User: What is the target, and where does the binder sit?

The target sequence is: MSSSNDAAHLVEALDGGADDFINKPPNRIELEARLRAAERLNQARRELVRLATCDPLTSLLNRRAWFNLATDVIATPAPHAVILFDIDHFKGVNDTYGHDGGDQVLRSVADTLAPRHLPAARVGGEEFAVLCTGRTEAAAFAEAERLRTAIAATAIRLPGGEDISVTVSLGVAQRQPDQNVDAWMKAALSLR

The starting binder is: MSLREMAEALLREVEEAAEKTRKLREYVEANPMDPEFQRDLIRRIRAVEEGQEELAEQLREMLA

Expert: The target is a diguanylate cyclase from Hyphomicrobiales. Its site is mostly helical, mixing hydrophobic residues such as L31, L35 and V49 with charged ones such as E32, E39 and R45. The 64-residue minibinder lays two helices against it. All structures and binding effects here are computed from models, not measured.

User: What does E13D do?

Expert: Binder E13, in helix 1, forms a salt bridge with target R45. Predicted affinity falls sharply, and the mutant has no reliable pose. Aspartate keeps the charge but is one methylene shorter, so it probably reaches the arginine poorly. The starting design remains the template, the best design so far, on which each mutant is built.

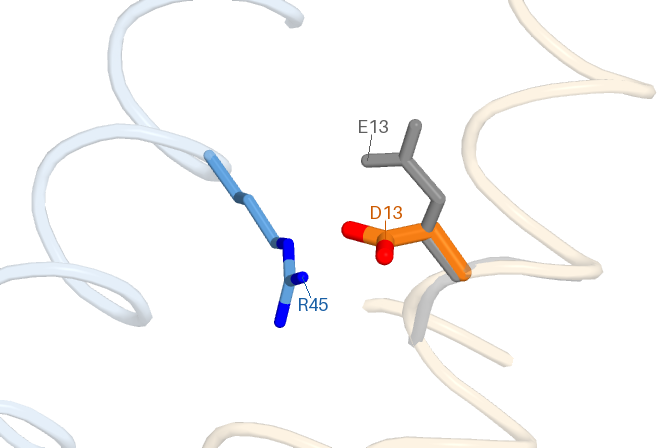
E13D is overlaid on the template's pose near target R45, with the old side chain gray, the new one orange and target residues blue. In every panel, a dashed line is a polar contact in that particular model; the text goes by what most predictions agree on, which may be fewer bonds.

User: What about Y27F+V48I?

Expert: Binder Y27, in helix 1, rests on target L10 and P26, while binder V48, in helix 2, meets target E39. The pair is strongly disfavored by the calculation, and its placement is uncertain. Either the missing hydroxyl or the added bulk could be responsible.

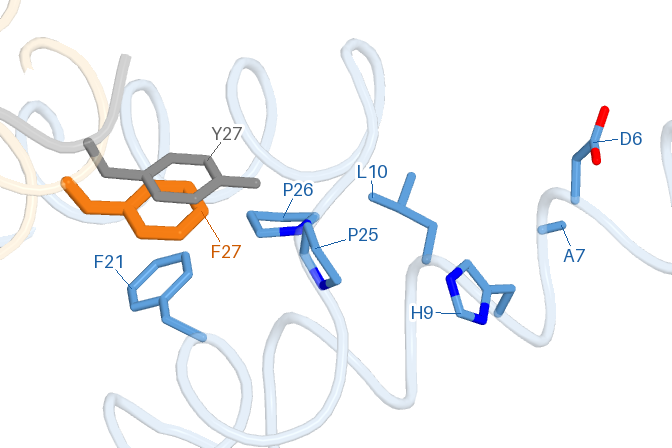
Y27F is shown with target residues including L10, F21 and P26.

User: How does N31D fare?

Expert: Binder N31 lies in the loop between the helices and has no persistent target contact. The mutant underperforms badly in silico, with no dependable pose. The contacts do not explain this.

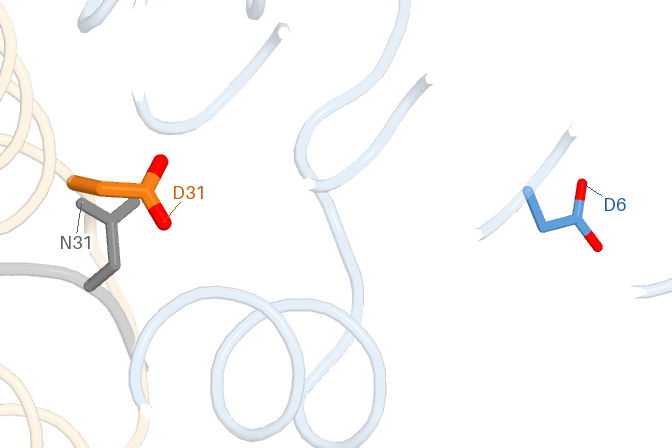
N31D is shown with target D6.

User: And R44I?

Expert: Binder R44, in helix 2, forms salt bridges with target E32 and E39 and lies against target L35. Predicted binding is much weaker, and no clear arrangement emerges. Isoleucine is hydrophobic enough to suit the leucine, but presumably cannot make up for the lost charge pairing.

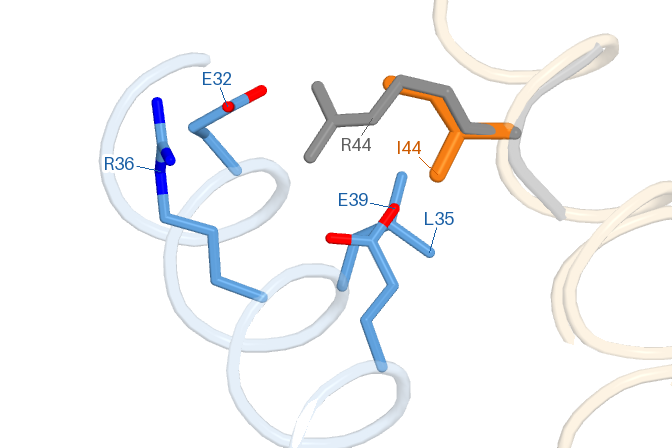
R44I is overlaid on the template's pose beside target E32, L35, R36 and E39.

User: What happens with V48A?

Expert: This trims the binder valine that touches target E39. Predicted affinity decreases steeply, leaving the pose unresolved. Alanine likely leaves a gap where the valine supported helix 2 against the target.

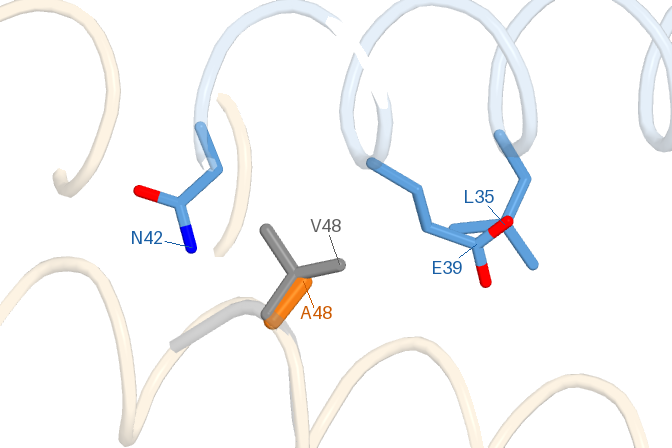
V48A is overlaid on the template's pose near target L35, E39 and N42.

User: How about L10I+L24F+M62N?

Expert: In helix 1, binder L10 leans on target R45, and binder L24 grazes target L14 and L31. In helix 2, binder M62 only brushes target V49 and T53. Predicted affinity is essentially unchanged, so the template stays.

Binder I10 adds target V49, binder F24 nestles against target F21, L31, R34 and L35, and binder N62 skims target L61 and L69. Binder V14, Y27 and M33 also gain contacts. More contact brings no net benefit here, perhaps because the substitutions offset one another.

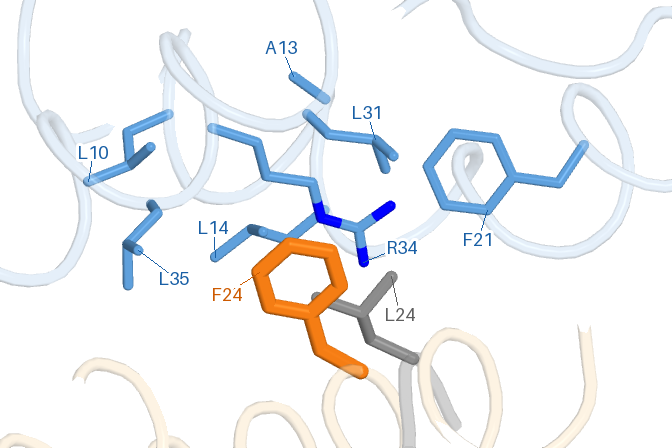
L24F is shown with target residues including F21, L31, R34 and L35.

User: What does A17V do?

Expert: Binder A17, in helix 1, makes only glancing contact with target R45. The mutant is heavily disfavored by the calculation and cannot be placed reliably. A branched side chain may crowd the arginine, and valine also suits a helix less well than alanine.

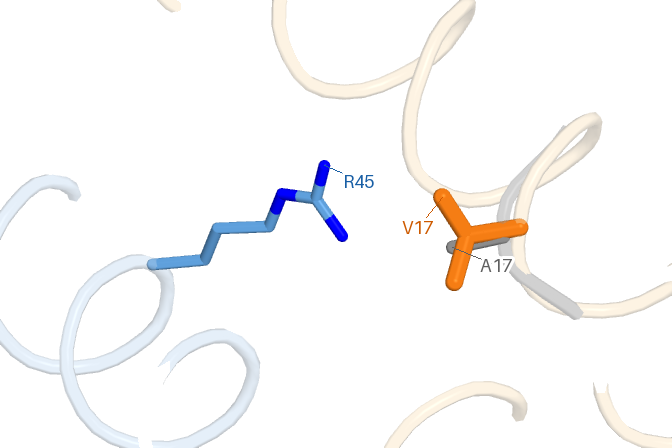
A17V is overlaid on the template's pose beside target R45.

User: And M6F+Q52N?

Expert: Binder M6, in helix 1, just reaches target A52, and binder Q52, in helix 2, grazes target N42. Predicted affinity rises, and this mutant becomes the template.

Binder F6 sits against target L48, V49 and A52, while binder N52 hydrogen-bonds to target N42. Binder Y27, V48 and Q58 pick up target L31, A38 and V49, respectively. The ring plausibly covers a hydrophobic patch while the shorter amide aligns with its partner, but their contributions cannot be separated.

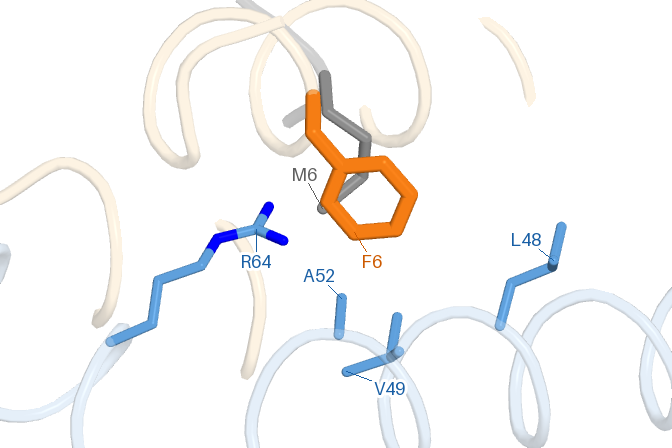
M6F is shown with target L48, V49, A52 and R64.

User: What about F37H?

Expert: Binder F37, early in helix 2, lies against target R28. Predicted binding is about as strong as before, and the template is kept. Histidine preserves that contact and adds a hydrogen bond to the arginine, which may merely repay the cost of taking a polar ring out of water.

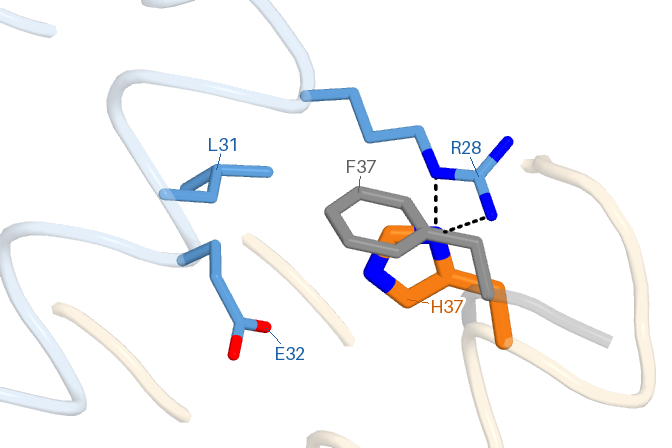
F37H is shown with target R28, L31 and E32.

User: And F37Y?

Expert: This adds a hydroxyl to the same binder ring beside target R28. The mutant performs on a par with the template in silico and is not carried forward. Binder Y37 stays against the arginine and hydrogen-bonds to target E32, while binder D40 no longer sits near that like-charged glutamate. The position appears tolerant of different aromatic rings.

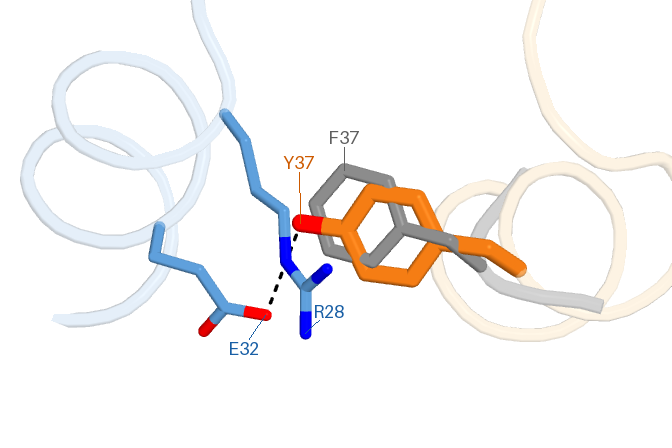
F37Y is shown with target R28 and E32, with the old binder overlaid on the new pose.

User: How does R4K+R44H+G51I fare?

Expert: Binder R4, in helix 1, has no lasting contact. Binder R44 pairs with target E32 and E39, touches target L35 and lies near the like charge of target R36. Binder G51, in helix 2, skims target N42 and R46. Predicted affinity falls a long way, with no trustworthy pose. Losing the salt bridges to a short, mostly neutral histidine would fit the R44I result, though the other substitutions may contribute.

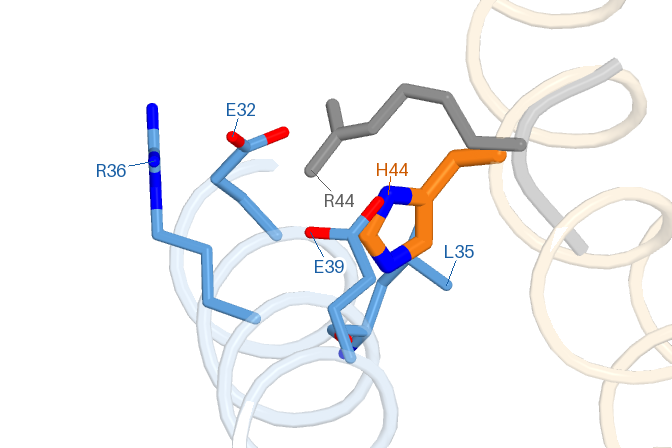
R44H is overlaid on the template's pose beside target E32, L35, R36 and E39.

User: What happens with A7Y+L24F+F37H?

Expert: Binder A7, in helix 1, has no steady partner, binder L24 brushes target L31, and binder F37 rests on target R28. This mutant outperforms the template in silico and replaces it.

Binder Y7 hydrogen-bonds to target T53, binder F24 covers target L31, R34 and L35, and binder H37 hydrogen-bonds to target R28. Binder K20 gains a backbone hydrogen bond with target R34, while binder F6 and Q58 lose target V49. Since F37H alone is neutral, the gain likely involves the longer reach of the rings at binder position 7, 24 or both.

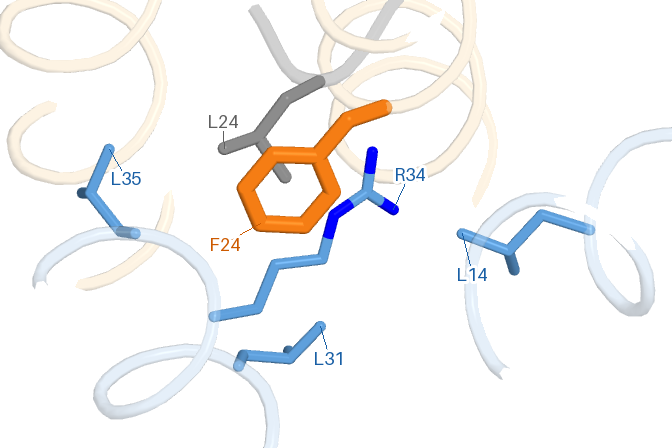
L24F is shown with target L14, L31, R34 and L35.

User: What about L3A+F6L+Y7L?

Expert: At the start of helix 1, binder L3 contacts target A52, R64, A65 and N68. Binder F6 lies on target L48 and A52, and binder Y7 hydrogen-bonds to target T53. Predicted binding is weaker, so the template stands.

Binder A3 only grazes target R64 and N68, binder L6 has no stable contact, and binder L7 touches target T53 without the hydrogen bond. The smaller side chains probably loosen this end, despite new contacts from binder L10, Y27 and L59.

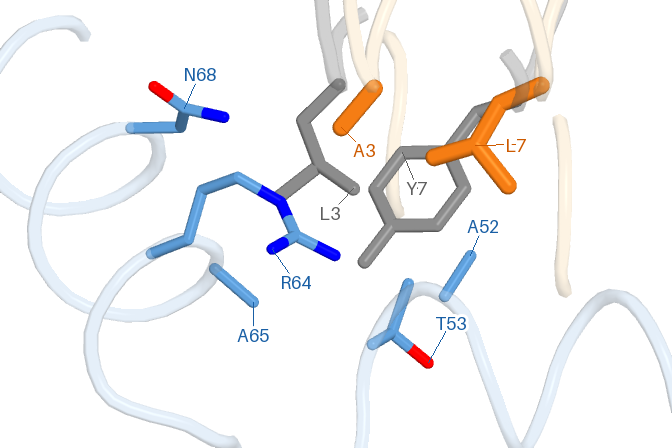
L3A and Y7L are shown with target A52, T53, R64, A65 and N68.

User: And L10I by itself?

Expert: Binder L10 leans on target R45. Predicted affinity increases, making this the template. Binder I10 keeps the arginine and adds target V49, which binder F6 and L59 now also reach, and binder E13 settles against target R45. Branching nearer the backbone seems to improve the fit. The neutral result for L10I+L24F+M62N may reflect a cost of M62N or the different template.

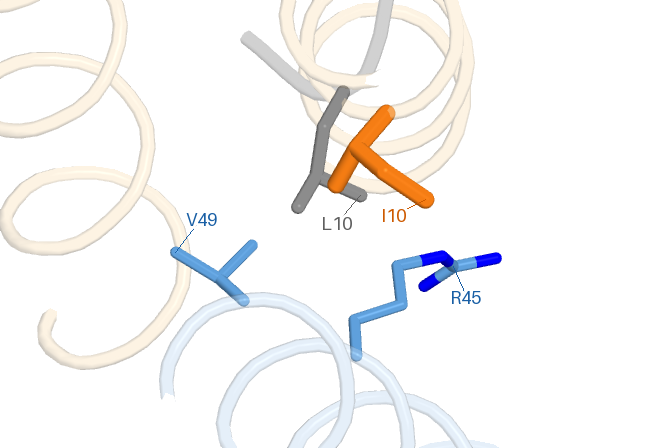
L10I is shown with target R45 and V49.

User: What does F24A+L55A do?

Expert: Binder F24 covers target L31, R34 and L35, and binder L55, in helix 2, lies across target R45, R46 and V49. The mutant underperforms severely in silico and has no convincing pose. Alanines presumably strip hydrophobic surface from both patches, though neither loss is isolated.

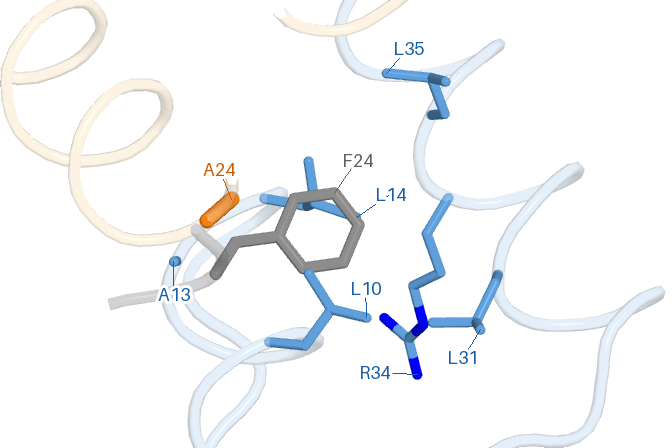
F24A is shown with target residues including L31, R34 and L35.

User: Which design is best overall, and what does this target want?

Expert: The best carries M6F+A7Y+L10I+L24F+F37H+Q52N. Its predicted binding is far stronger than the starting design's, and its interface is modelled with confidence.

Its sequence is: MSLREFYEAILREVEEAAEKTRKFREYVEANPMDPEHQRDLIRRIRAVEEGNEELAEQLREMLA

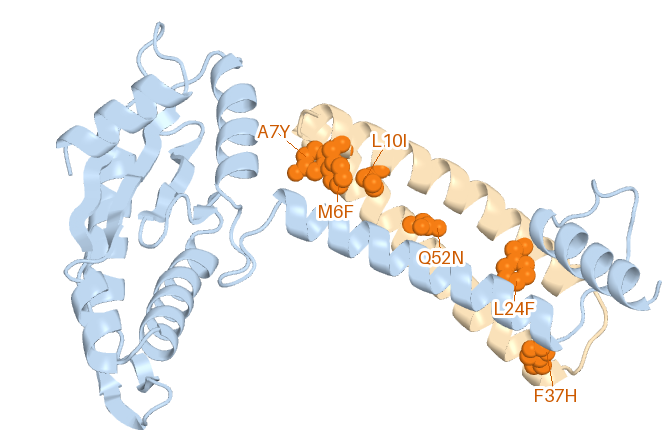
The final complex shows the target in pale blue and the binder in pale orange, with side chains that differ from the start as orange spheres.

The predictions favor long, complementary charges: binder E13 for target R45, and binder R44 for target E32 and E39. They also favor fitted hydrophobic side chains, with binder I10 against target R45 and V49, and binder V48 against target A38 and E39.

Evidence from combined substitutions supports binder L3 near target A65, binder F6 and L55 around target V49, and binder F24 over target L31 and L35. It likewise supports hydrogen bonds from binder Y7 to target T53 and from binder N52 to target N42. Binder position 37 accepts phenylalanine, histidine or tyrosine.

On the binder, the predictions argue against shortening E13 or V48, removing the charge of R44, placing valine at 17 or aspartate at 31, and shrinking several hydrophobic anchors together.